The binder covered a patch of the target where a short helix ran through a loop into a β-strand, offering both side chains to pack against and exposed backbone to pair with. The target was the daunorubicin resistance ATP-binding protein DrrA1-3-like C-terminal domain-containing protein from Eubacteriales, and the binder was a nanobody (VHH) of 121 residues. All structures and outcomes described here were computed from a structural model and, although plausible, have not been checked by experiment.

The target sequence was: MEEVEQICTRIAIIDHGRVLAAGTTEELKKMIKTGETITIEAVTLDAPLLAQIRTLPHVFDISYESQILKIRLGTAKHNLIRVLNYLQEKDVSFGRVFSELPTLNDVFLEITGKELRD

The starting nanobody sequence was: QVQLVESGGGLVQAGGSLRLSCAASGFTSSIVTAHWYRQAPGKEREWVAAIGIETGTTHYADSVKGRFTISRDNAKNTVYLQMNSLKPEDTAVYYCNVGVEGGPYRFRSYWGQGTQVTVSA

Residues were numbered sequentially along each chain, not by an antibody scheme. At the outset, the nanobody's CDR1 and CDR2 loops faced Arg54 and Thr55 of the target helix, its framework aromatics lay over target Pro57, His58 and Phe60, and CDR3 ran beside the strand. Each variant made one replacement in the running best and was compared with it.

## Position 33 in CDR1

Changing threonine 33 to valine gave a variant that ranked lower than the starting design. The threonine had rested against target Arg54 and Thr55 and hydrogen-bonded to the arginine, whereas the variant could not be placed reliably on the target. Valine has a similar shape but no hydroxyl, so loss of the hydrogen bond was a likely cause.

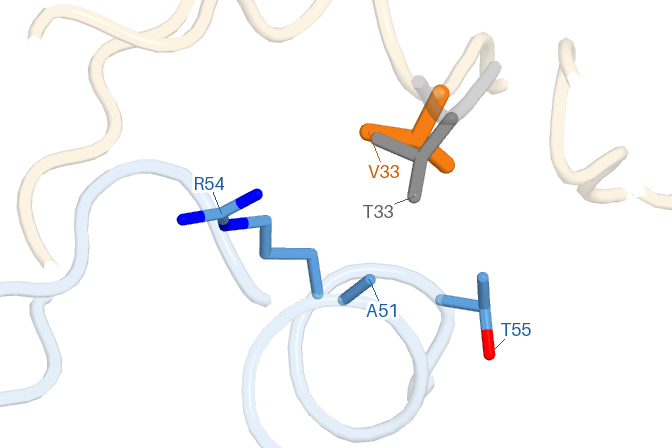
Threonine 33 to valine near target Ala51, Arg54 and Thr55, with the old side chain gray, the new one orange and target residues blue. In every panel, a dashed line is a polar contact in that particular model; a bond that most other predictions lack is treated as absent in the text.

## Position 99 in CDR3

The replacement of glycine 99 to asparagine ranked far lower. Gly99 had only grazed target Arg54, and with asparagine no dependable binding arrangement emerged. The site may have lacked room for a side chain, or needed a backbone conformation that glycine adopts most easily.

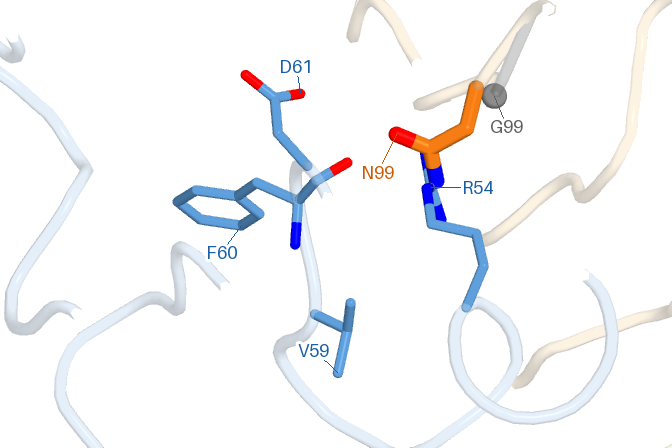
Glycine 99 to asparagine, laid onto the earlier design's pose, with target Arg54, Val59, Phe60 and Asp61.

## Position 52 in CDR2

With glycine 52 changed to leucine, the design ranked far higher and became the running best. Glycine had scarcely reached target Thr55, while leucine packed against both Ala51 and Thr55, probably filling a gap over their methyl groups on the helix.

Elsewhere, binder Tyr37 gained a hydrogen bond to the backbone of target His58, and the backbone of binder Val98 gained one to target Arg54. Binder His59 lost its packing against target Thr55, and binder Arg108 its bond to target Gly113, suggesting that the interface had resettled around the leucine.

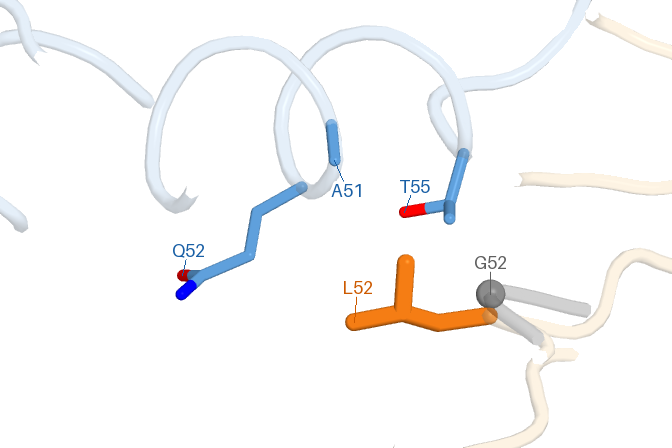
Glycine 52 to leucine beside target Ala51, Gln52 and Thr55.

## Position 107 in CDR3

The replacement of phenylalanine 107 to isoleucine ranked higher, and was carried forward with Leu52. Both residues packed against target Leu50 and Ala51 and paired with the backbone of target Ile62, but isoleucine also reached target Arg54. Its smaller, branched side chain may have fitted better between helix and strand. Binder Thr33 shifted its packing from target Thr55 to Ala51, and the gain came despite lost hydrogen bonds from binder His35 to target Arg54 and from binder Ser109 to target Asp61.

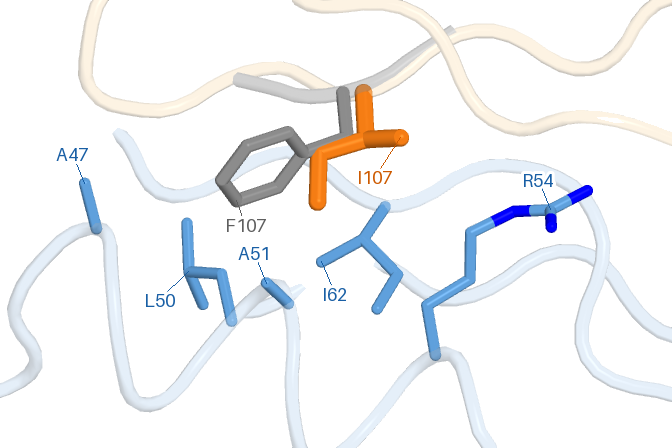
Phenylalanine 107 to isoleucine among target Ala47, Leu50, Ala51, Arg54 and Ile62.

## Position 59 in CDR2

Changing histidine 59 to arginine left the ranking about the same, and it was not kept. Histidine had by now only brushed target Thr55. Arginine hydrogen-bonded to that residue's side chain and backbone and packed against it and target Leu56, while binder Arg108 met target Glu115. The cost of ordering and desolvating a long, charged side chain may have offset these additions.

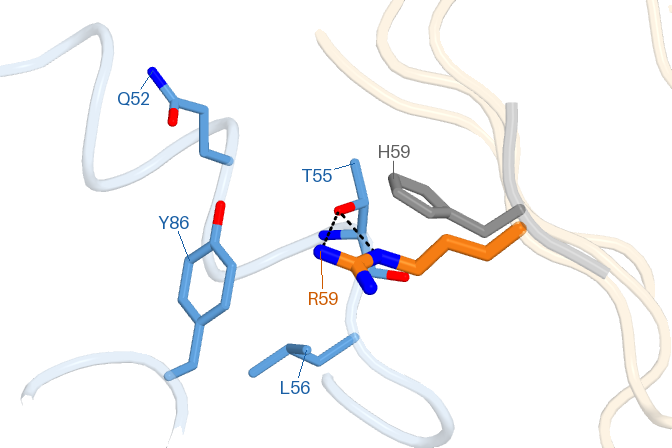
Histidine 59 to arginine with target Gln52, Thr55, Leu56 and Tyr86.

## Proline at position 99

The variant taking glycine 99 to proline ranked far lower. In place of glycine's slight contact with target Arg54, there was no trustworthy complex to inspect. Proline both adds bulk and restricts the backbone, so either explanation offered for asparagine could have applied.

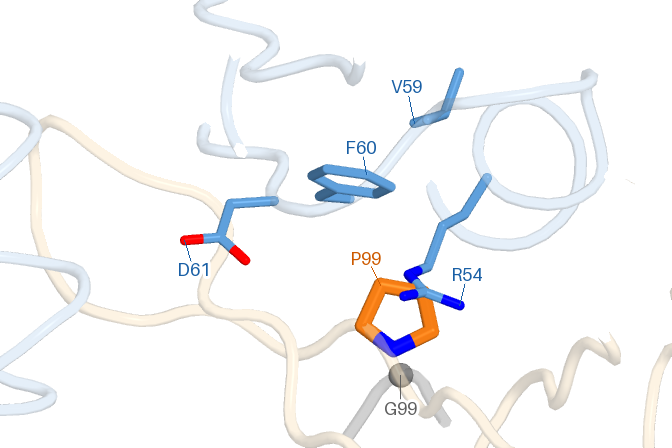
Glycine 99 to proline, superimposed on the earlier design's pose, with target Arg54, Val59, Phe60 and Asp61.

## Position 109 in CDR3

Serine 109 to threonine ranked about level with the running best, which stayed unchanged. Serine lay against target Phe60 and bonded through its backbone to target Asp61. Threonine preserved this and added hydrogen bonds to target Arg54 and Asp61 and to the backbone of target Phe60 and Asp61. Such bonds compete with bonds to water, which may explain why they brought no clear benefit.

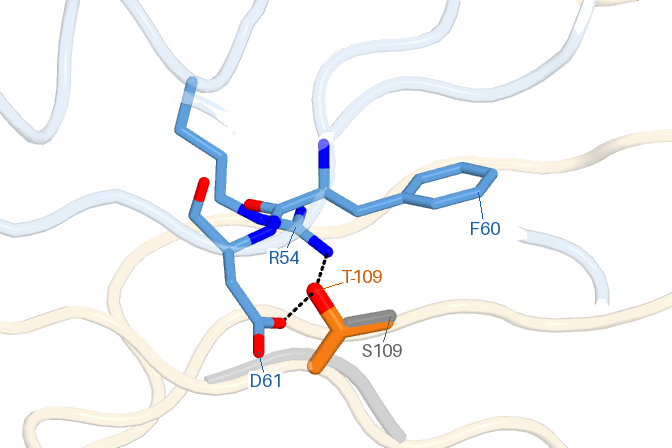
Serine 109 to threonine beside target Arg54, Phe60 and Asp61.

## Position 51 in CDR2

When isoleucine 51 was changed to tryptophan, the design ranked far lower. The isoleucine had made only marginal contact with target Thr55, and the variant had no convincing placement. This position usually points into a nanobody's own core, so the large ring may have disturbed the support for CDR2.

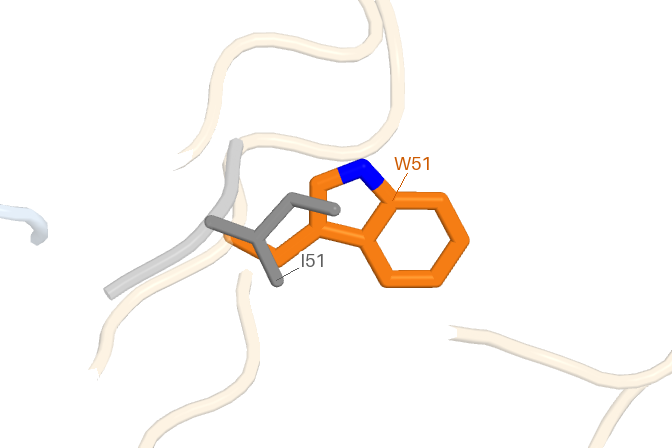
Isoleucine 51 to tryptophan, with no target residue close enough to be drawn.

## Tryptophan at position 109

Serine 109 to tryptophan ranked far lower than the running best. Serine had sat against target Phe60 and Asp61, but with tryptophan the binder's position became uncertain. Since threonine had been tolerated, the indole was probably too large to fit so close to the strand.

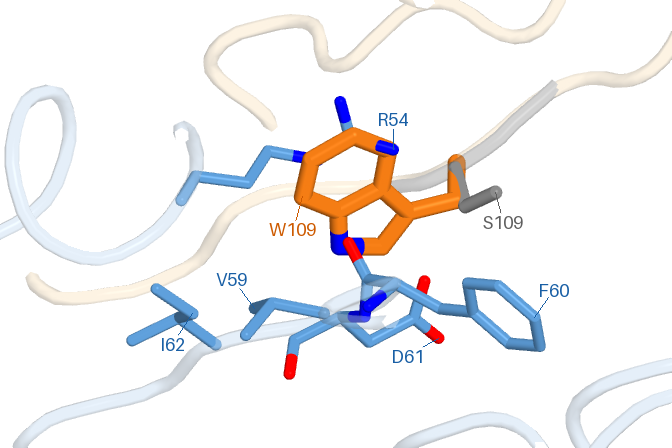
Serine 109 to tryptophan, laid onto the earlier design's pose, with target Arg54 and Val59 through Ile62.

## Position 106 in CDR3

The replacement of arginine 106 to tyrosine made little difference to the ranking and was set aside. A salt bridge with target Glu65 gave way to packing against target Ser63, and binder Ile107 gained side-chain contact with target Ile62. The charge pair thus appeared dispensable, perhaps because the new packing compensated.

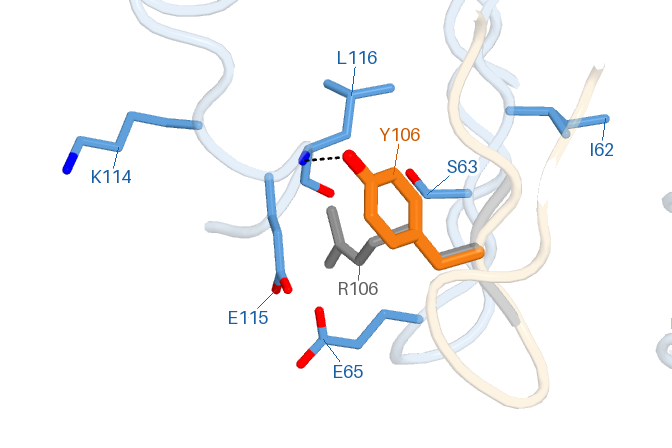
Arginine 106 to tyrosine with target Ile62, Ser63, Glu65 and Lys114 through Leu116.

## Position 105 in CDR3

Changing tyrosine 105 to phenylalanine produced a near tie, so tyrosine stayed. Either ring packed against target Asp46, Leu50 and Tyr64, and the backbone pairing with Tyr64 persisted. The binder's hydroxyl therefore seemed to contribute little.

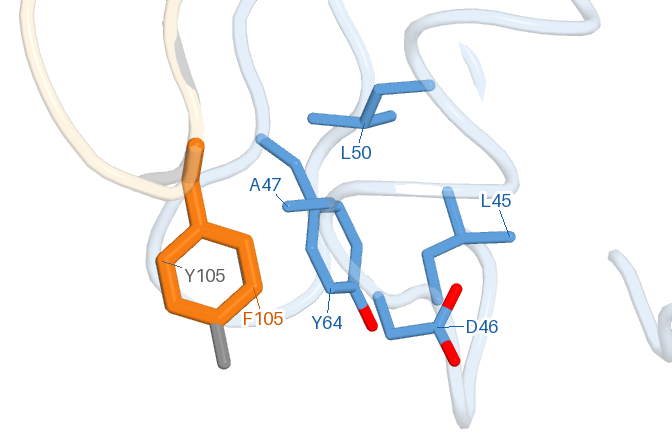
Tyrosine 105 to phenylalanine among target Leu45, Asp46, Ala47, Leu50 and Tyr64.

## Position 104 in CDR3

Proline 104 to isoleucine ranked about the same and was not adopted. Each residue merely skimmed target Ala47, so the larger hydrophobic side chain apparently found nothing more to cover.

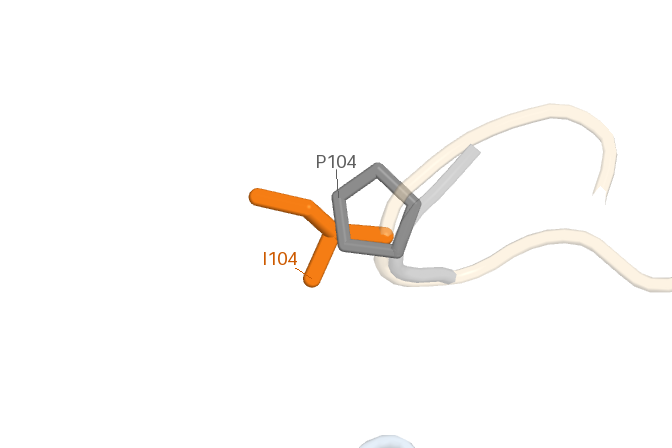
Proline 104 to isoleucine, with no target residue near enough to be shown.

## Position 101 in CDR3

With glutamate 101 changed to leucine, the ranking held steady and the running best was retained. Neither side chain made lasting contact with the target, which probably explained the indifference to charge.

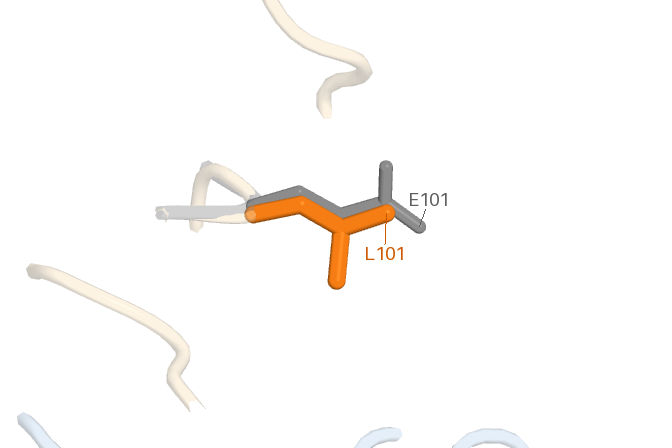
Glutamate 101 to leucine, with no target residue within drawing range.

## Arginine at position 104

The replacement of proline 104 to arginine ranked roughly level and was not carried forward. Proline's faint contact with target Ala47 disappeared, and arginine found no stable partner. As with isoleucine, the loop seemed not to need proline's rigidity here.

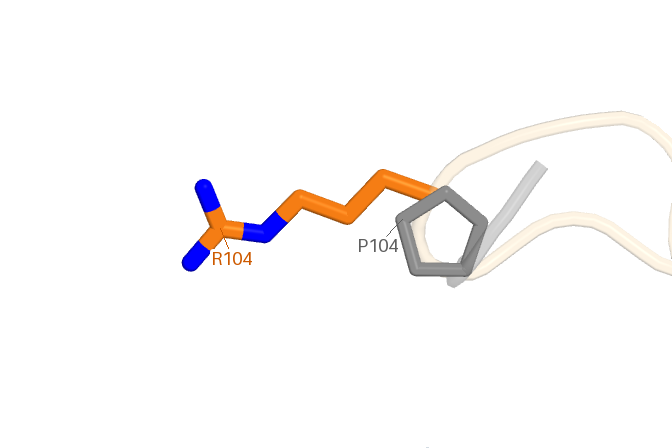
Proline 104 to arginine, with no target residue close enough to appear.

## Leucine at position 105

Tyrosine 105 to leucine scarcely moved the ranking, and tyrosine was again retained. Leucine kept the packing against target Asp46, Leu50 and Tyr64 and the backbone bond to Tyr64. It also reached target Ala47, while binder Ile107 gained packing against target Ile62. A sizeable hydrophobic side chain appeared sufficient, whether aromatic or not.

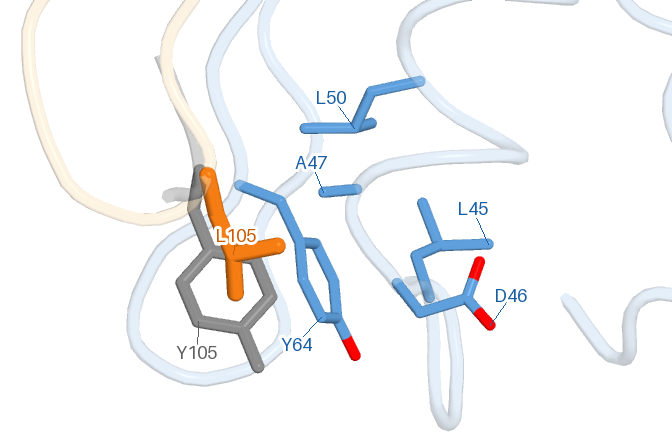
Tyrosine 105 to leucine among target Leu45, Asp46, Ala47, Leu50 and Tyr64.

## Tyrosine at position 52

Changing leucine 52 to tyrosine gave a comparable ranking, leaving leucine in place. Tyrosine still covered target Ala51 but exchanged contact with target Thr55 for Gln52. Set beside the earlier glycine, this suggested that covering the helix around Ala51 mattered more than the exact shape of the side chain.

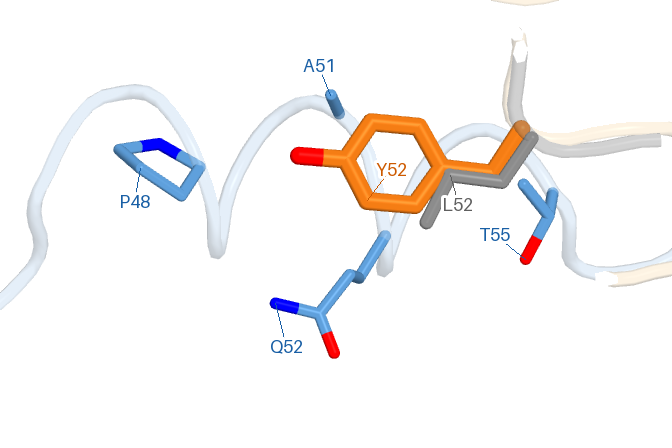
Leucine 52 to tyrosine beside target Pro48, Ala51, Gln52 and Thr55.

## Leucine at position 51

Isoleucine 51 to leucine ranked on a par with the running best and did not displace it. Both residues lay at the very edge of contact with target Thr55. Tolerance of leucine, but not tryptophan, pointed to a size limit within the binder.

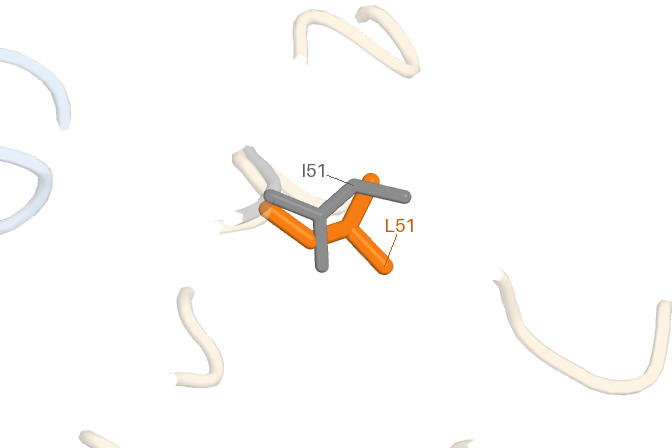
Isoleucine 51 to leucine, with no target residue near enough to be drawn.

## Serine at position 99

The variant taking glycine 99 to serine ranked far lower. Serine packed against target Arg54, which glycine had only grazed. Binder Ser109 gained hydrogen bonds to target Asp61 and the backbone of target Phe60, while binder Thr33 lost contact with target Ala51. These contacts did not explain so large a fall, but the results for asparagine, proline and serine together implied a need for glycine's small size or backbone freedom.

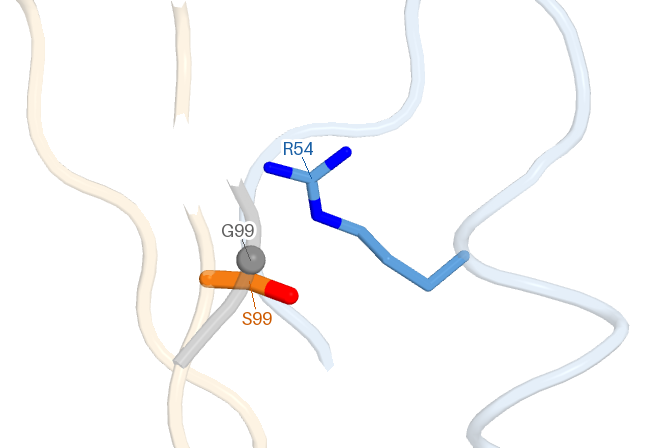
Glycine 99 to serine beside target Arg54.

## The resulting design and the target's preferences

The best design overall combined glycine 52 to leucine with phenylalanine 107 to isoleucine. It ranked far higher than the start, and its interface was predicted with confidence.

Its sequence was: QVQLVESGGGLVQAGGSLRLSCAASGFTSSIVTAHWYRQAPGKEREWVAAILIETGTTHYADSVKGRFTISRDNAKNTVYLQMNSLKPEDTAVYYCNVGVEGGPYRIRSYWGQGTQVTVSA

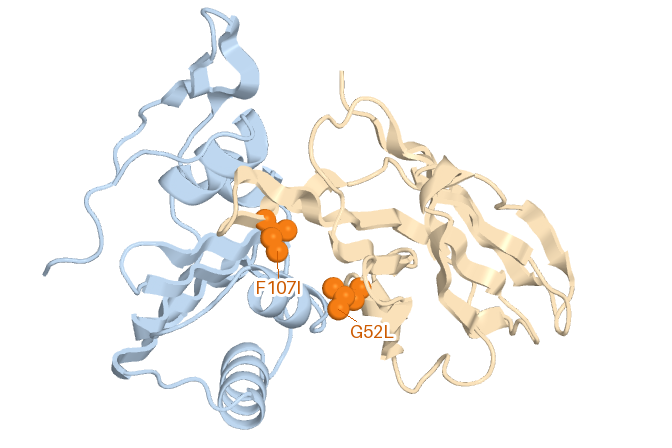
The whole final complex, with the target pale blue, the binder pale orange and the side chains that differ from the start as orange spheres.

The predictions favored hydrophobic cover over the target helix. Leucine or tyrosine at binder position 52 served against target Ala51, and isoleucine was preferred to phenylalanine at binder position 107, against target Leu50, Ala51 and Arg54. That arginine also had polar partners in binder Thr33, His35 and Asn97, and the hydroxyl of Thr33 appeared worth keeping.

Along the strand, the favored designs used the backbones of binder residues 105, 107 and 109 to bond with target Tyr64, Ile62 and Asp61, respectively. Position 105 accepted tyrosine, phenylalanine or leucine, while position 109 suited a small serine or threonine. In the binder's framework, Tyr37, Arg45, Trp47 and Trp111 covered target Lys33, Pro57, His58 and Phe60, although their importance was not tested.

The predictions argued against replacing binder Gly99 or putting a residue as bulky as tryptophan at binder position 51 or 109. They gave no clear reward for changes at the peripheral positions 101 and 104, or for extra hydrogen bonds from positions 59 and 109. What they favored was closer nonpolar packing on the helix, with the backbone pairing along the strand preserved.